User: The target is chemotaxis protein CheW from unclassified Candidatus Omnitrophota: MSDLIRDEKKINIVVFTLSGQHFAVDVKCVREVLMFREISPVPKTPEFIEGVIDLRGHIIGIVDLRKYFDLNSRQINKDTRIIITRIKDALLGIIVDSVLKVVDLDEQKLENAPEVVSSQINNDVIAGVAKINEKMTIVLDLASVLSDKEIKHLLQVRRRKING

The starting nanobody, numbered sequentially, is: QVQLVESGGGLVQAGGSLRLSCAASGFTFFILSMHWYRQAPGKEREWVAAIERNPDYTHYADSVKGRFTISRDNAKNTVYLQMNSLKPEDTAVYYCNVQALSEDTPLGYYWGQGTQVTVSA

Predicted complex (target, then binder):
């Protein structure tokens, strides 16, 4: 069976910052990176769901990973970005403090998160950790950030109150 | 640095077709989103189509749906716009726009110089 041919391949990851800490996601799930823009709130969502934006006719739910991970929020500035990702069949935007670079990472060098990290950050969304240029980087799997109910809720907003 | 070379523009009669292409070169590992924009004389630049890095996900402005098809070749870092059933209203300079990231390239949006499409009645 050759379904494991890719277990020795490198993955490409987009490295970004949240409160001075380095995080990353697989570039395959990244559609676009936006400058920060005004977000329309959605009622009855968890605090880490900031709301939605209208991107060229598509309504995209926006989450703040700093709030999701209970990290110190930083003020919005010229470096703040929204990374638009595809999760299953939905688009999700994540607010980050800055986007740094893309690197190649050998998948086999992605290690389990140390307990001190996993106790502070929800294990369901951690794919692993890697050391990149002497800096510890937490690689995320964003598929578990939103529940199916939360995804459905955000999708129902797409035809409503976005100021066009 | 990332450079974009557009081609395929020209003069065509209404109802005809053109295929635009835009090749990105440089040491970019990741052209994320690729887009076409256009700007008609006296009008503001408007978005036409987008394609995600996974080429199965495409998006179109209402004015071109059903007539234009965006596609990409990730191995060549090239985006295409097949334009069918052209109308005089499609007359514009068409611009390629890509977002790129690499180990050595800052995150940025990069624009081509544009290619003229003229559709005669």
């Amino acid at each position: 069976m050759s379904d494991l041919i890719r277990d020795e391949k490198k993955i490409n990851i987009v490295v970004f910052t949240l409160s001075g800490q380095h995080f990353a996601v697989d570039v395959k799930c990244v559609r676009e990176v936006l400058m920060f823009r005004e977000i329309s709130p959605v009622p009855k969502t968890p605090e880490f769901i900031e709301g939605v934006i209208d991107l060229r006719g598509h309504i995209i739910g926006i989450v703040d990973l700093r709030k999701y991970f209970d990290l110190n929020s930083r003020q919005i500035n010229k470096d703040t970005r929204i990374i638009i990702t595809r999760i299953k069949d939905a688009l999700l935007g994540i607010i980050v403090d800055s986007v740094l670079k893309v690197v190649d990472l050998d998948e086999q060098k992605l290690e389990n998160a140390p307990e001190v990290v996993s106790s502070q950050i929800n294990n369901d969304v951690i794919a692993g950790v890697a050391k990149i240029n002497e800096k510890m980087t937490i690689v995320l799997d964003l598929a578990s950030v939103l529940s199916d109910k939360e995804i459905k809720h955000l999708l129902q907003v797409r035809r409503r109150k976005i100021n066009g | 640095q990332v450079q974009l070379v557009e081609s395929g523009g020209g003069l065509v009669q209404a109802g005809g077709s053109l295929r635009l292409s835009c090749a990105a070169s440089g040491f970019t590992f990741f052209i994320l989103s690729m887009h076409w924009y256009r700007q008609a004389p006296g009008k503001e630049r408007e978005w036409v189509a987008a394609i995600e890095r996974n080429p199965d996900y495409t998006h179109y402005a209402d004015s071109v749906k059903g007539r234009f098809t965006i596609s990409r070749d990730n191995a060549k870092n090239t985006v295409y716009l097949q334009m069918n059933s052209l109308k005089p209203e499609d007359t514009a300079v068409y611009y390629c726009n890509v977002q790129a990231l690499s180990e050595d390239t800052p995150l940025g949006y990069y624009w081509g110089q544009g290619t003229q499409v003229t559709v005669s009645a």

Expert: All structures and binding effects here are computed estimates that experiments would have to confirm.

User: What happens with leucine 101 to isoleucine, serine 102 to threonine, leucine 107 to isoleucine and tyrosine 109 to aspartate?

Expert: Computed binding drops sharply. In the parent sequence, CDR3's Leu101 rests against target Val102, Leu107 against target Val33, and Tyr109 hydrogen-bonds to Val33's backbone. The candidate has no reliable pose, leaving the cause open.

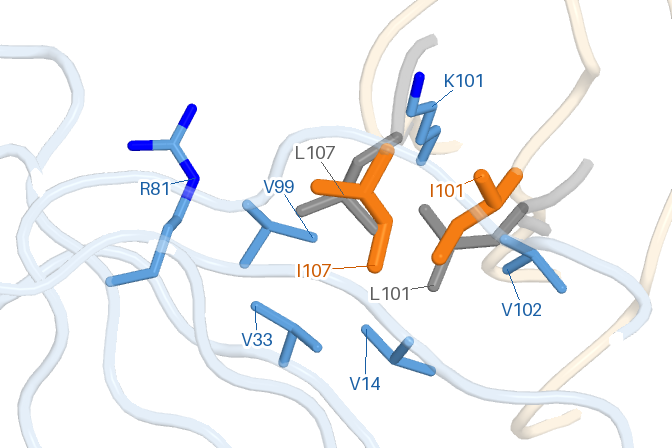
Leucines 101 and 107 to isoleucine near target Val33 and Val102, with old side chains gray, new ones orange and target residues blue. Dashes in these pictures mark polar contacts in a single prediction; the text counts only contacts that most of the models share.

User: And leucine 32 to phenylalanine, proline 55 to glycine, glutamine 99 to asparagine and leucine 101 to isoleucine?

Expert: The calculation strongly disfavors them, and placement is uncertain. The shorter asparagine might miss Gln99's hydrogen bond to target Val33's backbone, but no edit is isolated.

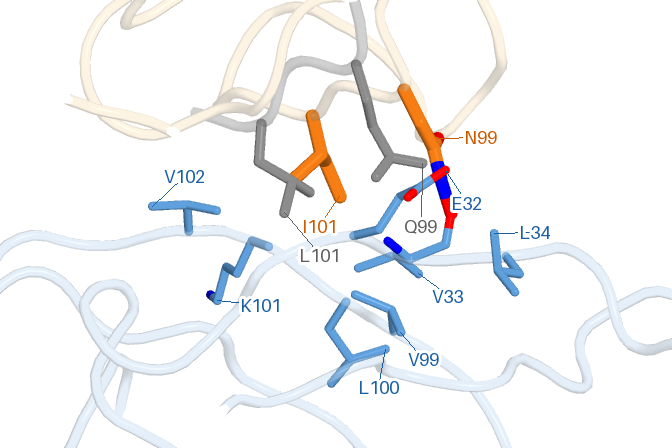
Glutamine 99 to asparagine and leucine 101 to isoleucine, near target Val33 and Val102.

User: Serine 33 to threonine, tyrosine 57 to methionine, leucine 101 to phenylalanine and tyrosine 109 to histidine?

Expert: Predicted binding is much weaker. These positions meet target Arg31, Arg86, Val102 and Val33, respectively, and their new contacts cannot be modelled dependably.

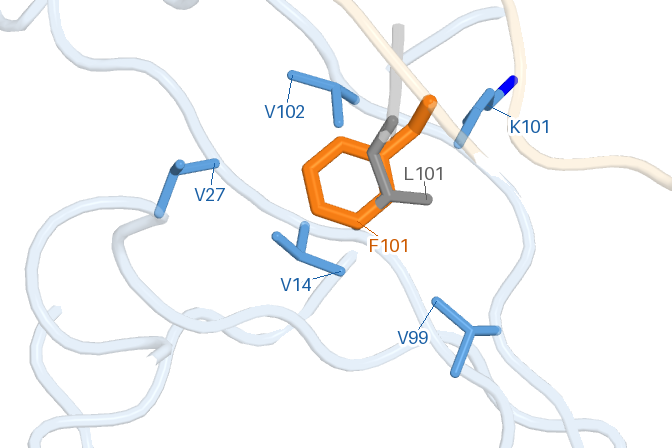
Leucine 101 to phenylalanine, near target Val27 and Val102.

User: What about asparagine 54 to isoleucine alone?

Expert: It is predicted to be highly deleterious, with no settled pose. CDR2's Asn54 has no lasting target contact, so contacts don't explain this.

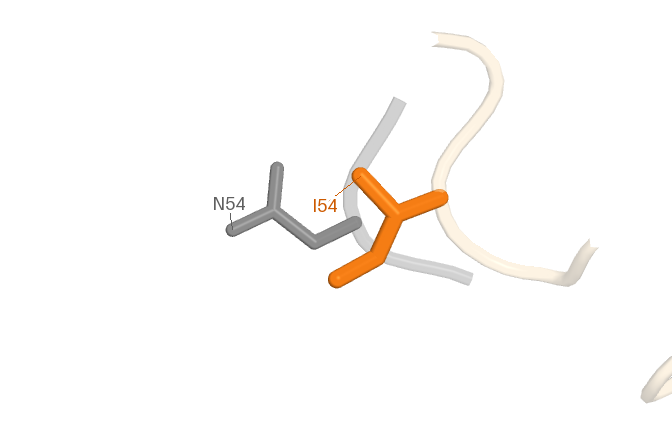
Asparagine 54 to isoleucine, with no target residue close enough to draw.

User: Tyrosine 57 to phenylalanine?

Expert: This is predicted to be neutral, and the parent sequence stays. Either ring lies against target Arg86, suggesting the hydroxyl adds little here.

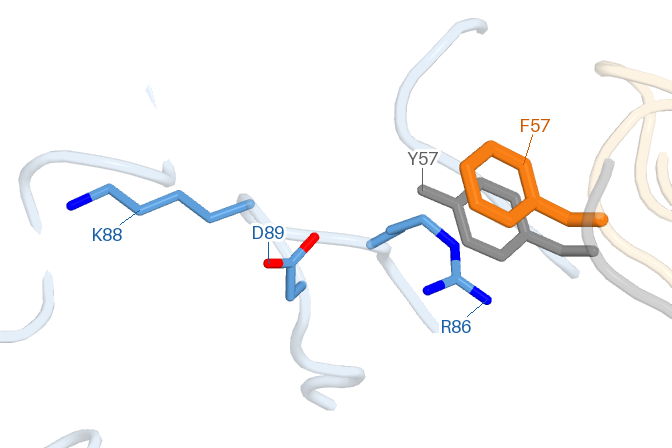
Tyrosine 57 to phenylalanine, beside target Arg86 and Asp89.

User: And that edit with serine 33 to asparagine and leucine 101 to phenylalanine?

Expert: Computed binding falls steeply, and the pose is unclear. Since Phe57 alone is tolerated, suspicion falls on the larger side chains at 33 and 101, beside target Arg31 and Val102.

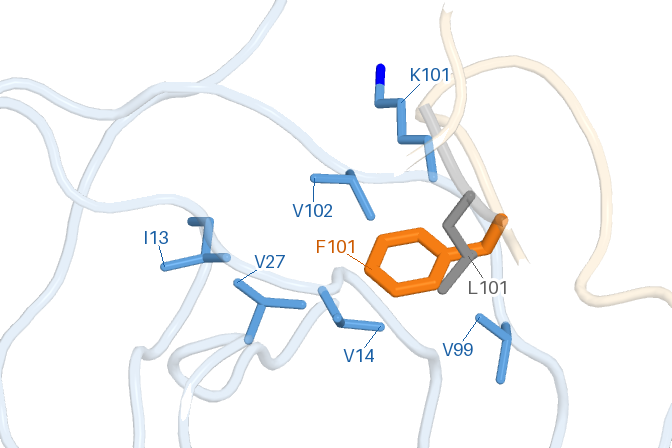
Leucine 101 to phenylalanine, overlaid on the earlier pose near target Val27 and Val102.

User: Phenylalanine 29 to histidine, glutamate 52 to valine and glutamine 99 to asparagine?

Expert: This candidate is strongly disfavored and cannot be placed reliably. Valine cannot make Glu52's salt bridges to target Arg31 and Arg86, which may contribute, though Gln99's hydrogen bond is also at risk.

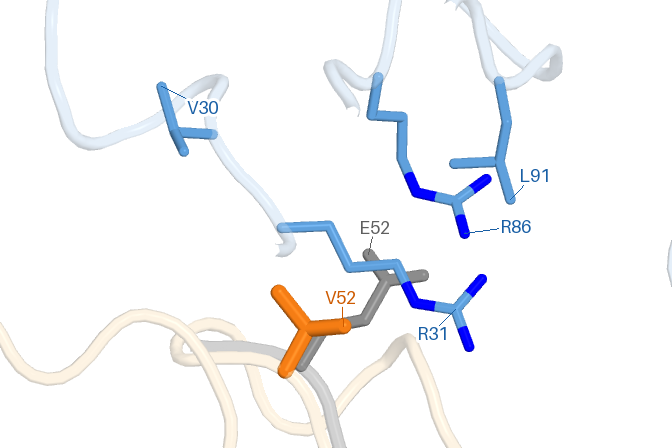
Glutamate 52 to valine, overlaid on the earlier pose near target Arg31 and Arg86.

User: How does phenylalanine 29 to tyrosine fare?

Expert: Predicted binding is stronger, making this the parent sequence. Neither ring at this CDR1 position touches the target consistently, so contacts offer no explanation.

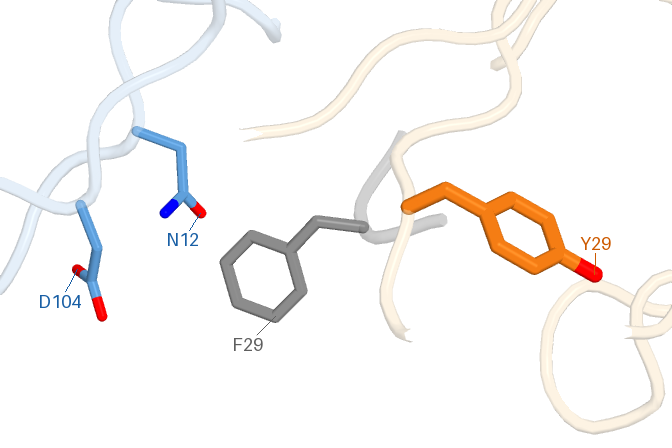
Phenylalanine 29 to tyrosine, with target Asn12 and Asp104.

User: And asparagine 54 to isoleucine on this parent sequence?

Expert: Computed binding again goes far down, with no trustworthy pose. Asn54 still has no regular target partner, so any effect may be indirect.

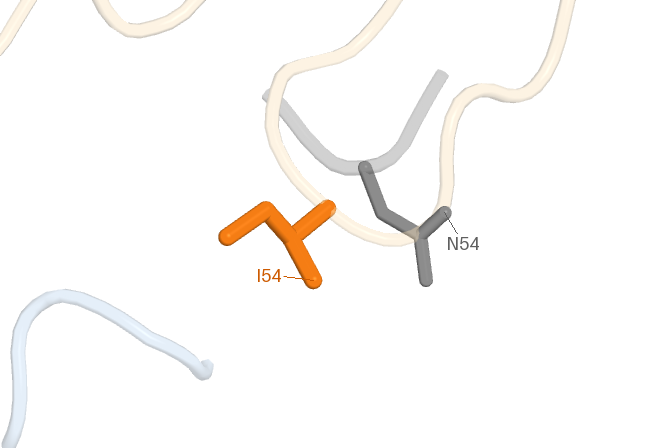
Asparagine 54 to isoleucine, with no target residue near enough to show.

User: Serine 33 to tyrosine, histidine 59 to glutamine, glutamine 99 to lysine and glutamate 103 to tryptophan?

Expert: The set is predicted to be very deleterious. In the parent sequence, His59, Gln99 and Glu103 hydrogen-bond to target His58, Val33 and Val102, respectively. With the new pose unresolved, which change matters is unknown.

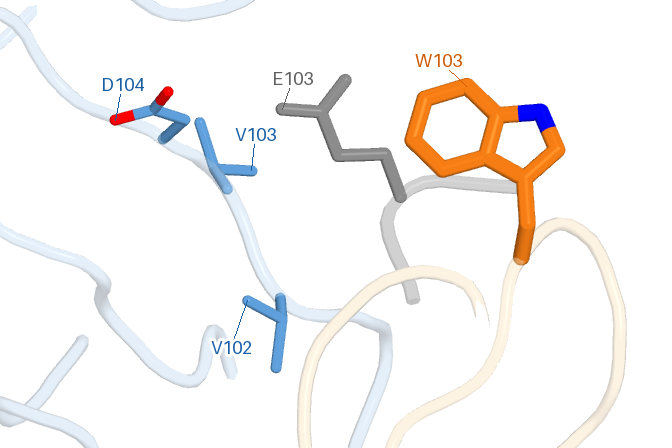
Glutamate 103 to tryptophan, overlaid on the earlier pose near target Val102 and Asp104.

User: Tyrosine 57 to isoleucine, glutamine 99 to glycine, proline 106 to isoleucine and tyrosine 109 to leucine?

Expert: Predicted binding weakens greatly, and no clear pose emerges. The edits remove side chains that hydrogen-bond to target Asp89 (Tyr57) and Val33's backbone (Gln99, Tyr109), a plausible cost.

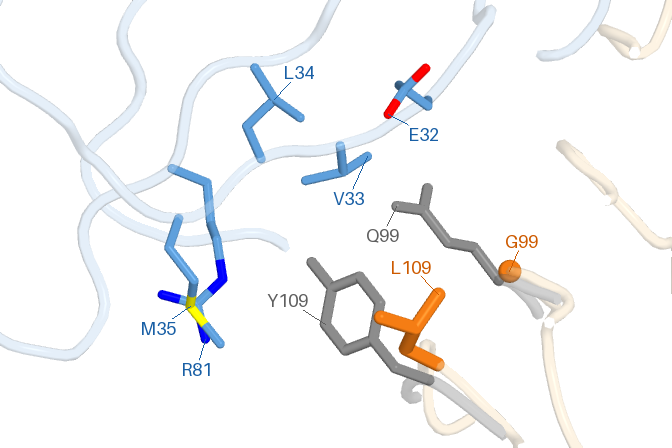
Tyrosine 109 to leucine and glutamine 99 to glycine, overlaid on the earlier pose near target Val33 and Met35.

User: Phenylalanine 30 to serine, tyrosine 57 to lysine and tyrosine 109 to phenylalanine?

Expert: These are heavily disfavored, with doubtful placement. Serine gives up Phe30's cover of target Asn12, Val27 and Val102, lysine may repel target Arg86, and phenylalanine lacks Tyr109's hydroxyl. Any could matter.

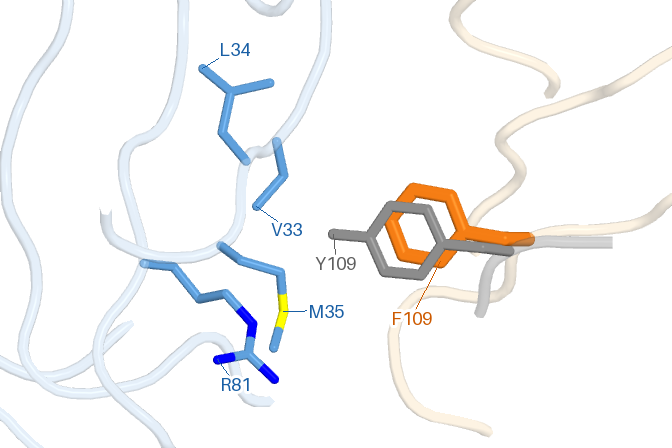
Tyrosine 109 to phenylalanine, near target Val33 and Met35.

User: Tyrosine 57 to isoleucine, proline 106 to leucine and leucine 107 to phenylalanine?

Expert: Computed binding is far lower, and the pose is uncertain. Losing Tyr57's ring beside target Arg86, freeing the loop at Pro106 or crowding target Val33 with Phe107 could each contribute.

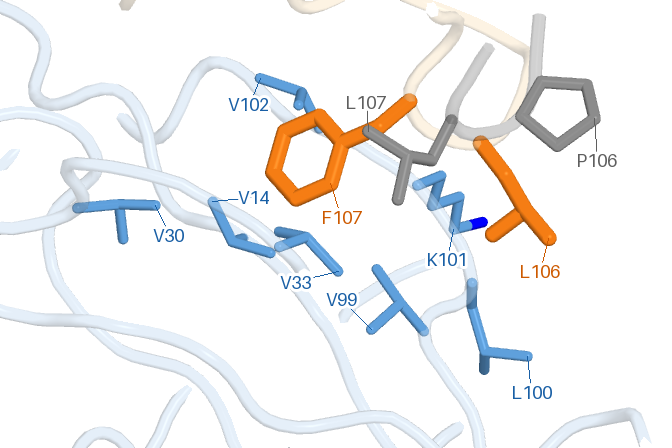
Leucine 107 to phenylalanine and proline 106 to leucine, near target Val33 and Leu100.

User: Phenylalanine 30 to tyrosine, histidine 59 to tryptophan, leucine 101 to isoleucine and serine 102 to glycine?

Expert: The calculation favors this candidate, which becomes the parent sequence. Tyr30 stays against target Asn12 and Val102, loses Val27, and adds hydrogen bonds to Asn12 and Asp104. Trp59 gives up the hydrogen bond to target His58, but its larger ring reaches Leu91 while still touching Arg31 and His58.

Ile101 keeps leucine's contacts with target Lys101 and Val102. Where Ser102 only grazed the target, Gly102 forms a backbone hydrogen bond with Val102, perhaps through added flexibility. No single edit can take the credit.

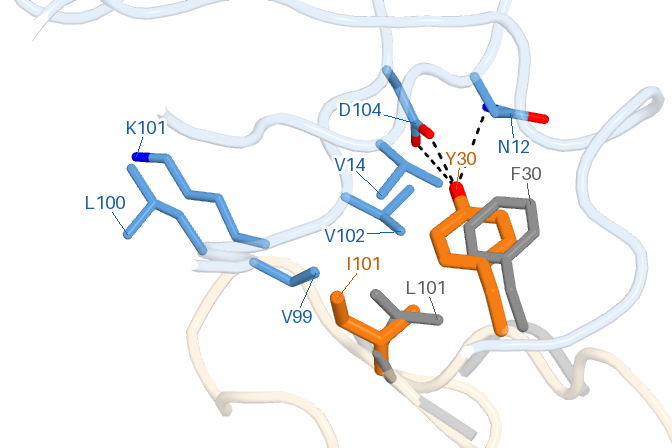
Phenylalanine 30 to tyrosine and leucine 101 to isoleucine, near target Asn12, Val102 and Asp104.

User: Tyrosine 57 to glycine, isoleucine 101 to arginine and proline 106 to serine?

Expert: Predicted binding is much weaker. Arg101 gains a salt bridge to target Asp104 and a hydrogen bond to Val102's backbone, but leaves Lys101. Gly57 loses target Arg86 and Asp89, while Ser106 only brushes the target. The lost packing may outweigh the new polar contacts.

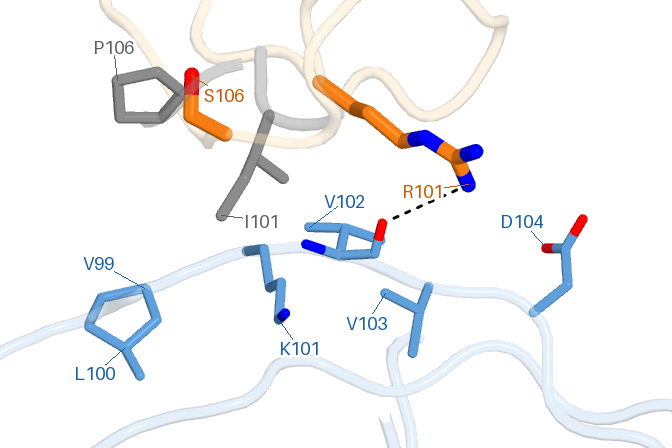
Isoleucine 101 to arginine and proline 106 to serine, near target Lys101, Val102 and Asp104.

User: Serine 33 to glutamate, glutamate 103 to aspartate and proline 106 to phenylalanine?

Expert: Together they are predicted to be strongly deleterious. Where serine made only glancing contact, Glu33 forms salt bridges with target Arg31 and Arg56, yet sits near the like-charged Glu32. Asp103 makes little contact, and Phe106 finds no partner. Repulsion or an altered CDR3 shape could be responsible.

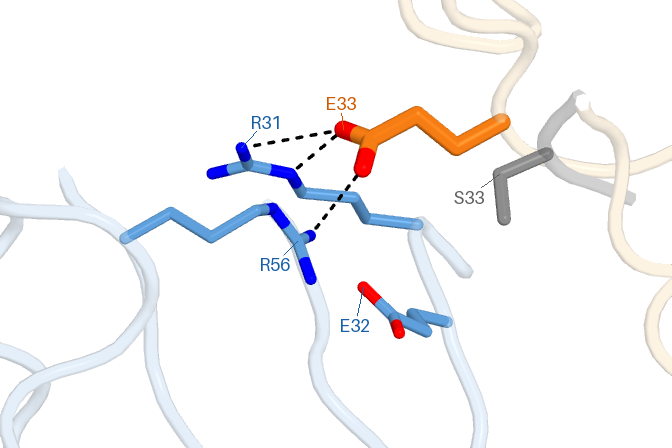
Serine 33 to glutamate, among target Arg31, Glu32 and Arg56.

User: Tyrosine 29 to serine?

Expert: Computed binding is essentially unchanged, so the parent sequence stays. Neither residue engages the target, and the ring appears dispensable here.

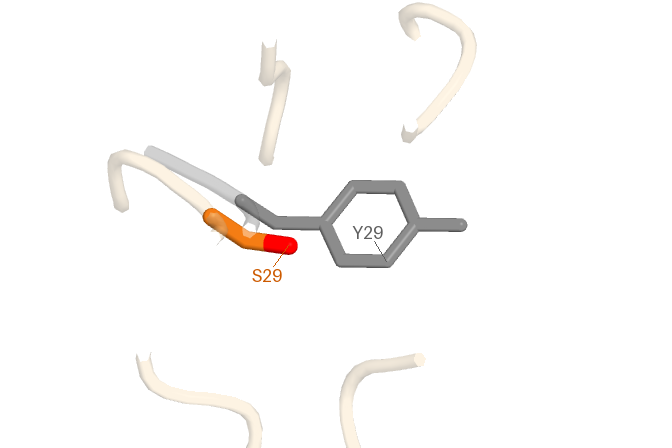
Tyrosine 29 to serine, with no target residue close enough to draw.

User: And that edit with asparagine 54 to isoleucine and proline 55 to glycine?

Expert: This is predicted to be beneficial and becomes the parent sequence. Ser29 and Gly55 stay off the target, but Ile54 now lies against target Arg31. Nearby, binder Arg53 gains hydrogen bonds to the backbones of target Val27 and Lys28, and binder Ala50 meets target Arg56. Binder Glu52 loses its salt bridge to Arg86, and Tyr57 its hydrogen bond to Asp89.

Ile54 alone is disfavored in earlier parent sequences, so glycine may let CDR2 reshape to accommodate it, although the intervening edits could also matter.

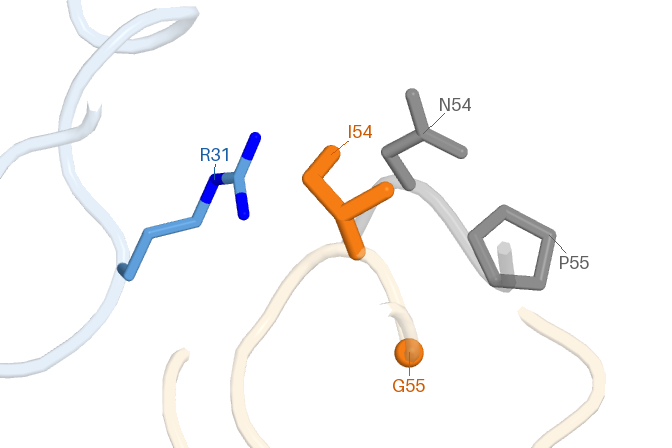
Asparagine 54 to isoleucine and proline 55 to glycine, beside target Arg31.

User: Which candidate comes out best?

Expert: That one, with a confidently modelled interface and far stronger predicted binding than the start. It carries Ser29, Tyr30, Ile54, Gly55, Trp59, Ile101 and Gly102: QVQLVESGGGLVQAGGSLRLSCAASGFTSYILSMHWYRQAPGKEREWVAAIERIGDYTWYADSVKGRFTISRDNAKNTVYLQMNSLKPEDTAVYYCNVQAIGEDTPLGYYWGQGTQVTVSA

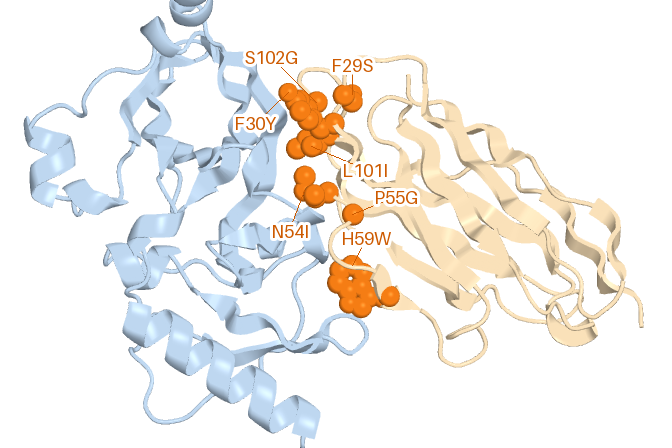
The whole final complex, with the target pale blue, the binder pale orange and side chains that differ from the start as orange spheres.

User: What does this target want from a binder?

Expert: The predictions favor nonpolar cover for its exposed valines: binder Tyr30 against Val27 and Val102, with a hydrogen bond to Asn12, and aliphatic Ile101 and Leu107 against Val102 and Val33. Exposed target backbone takes hydrogen bonds from the binder's Gln99, Arg53 and main chain around position 103.

The target's arginines suit acids and broad side chains. Binder Glu52 and Asp56 pair with Arg31, Asp56 also with Arg86, while Trp47 and Trp59 flank Arg56. A ring at binder position 57 lies against target His58 and Leu91. Glycines at 55 and 102 accompany gains, while position 29 needs no ring.

The calculation disfavors Ile54 as a lone edit beside Pro55. It also disfavors every candidate that enlarges Ser33, removes the ring at 57, or replaces Gln99, Pro106 or Tyr109, though these cautions come only from combined edits. Extra salt bridges do not guarantee stronger predicted binding.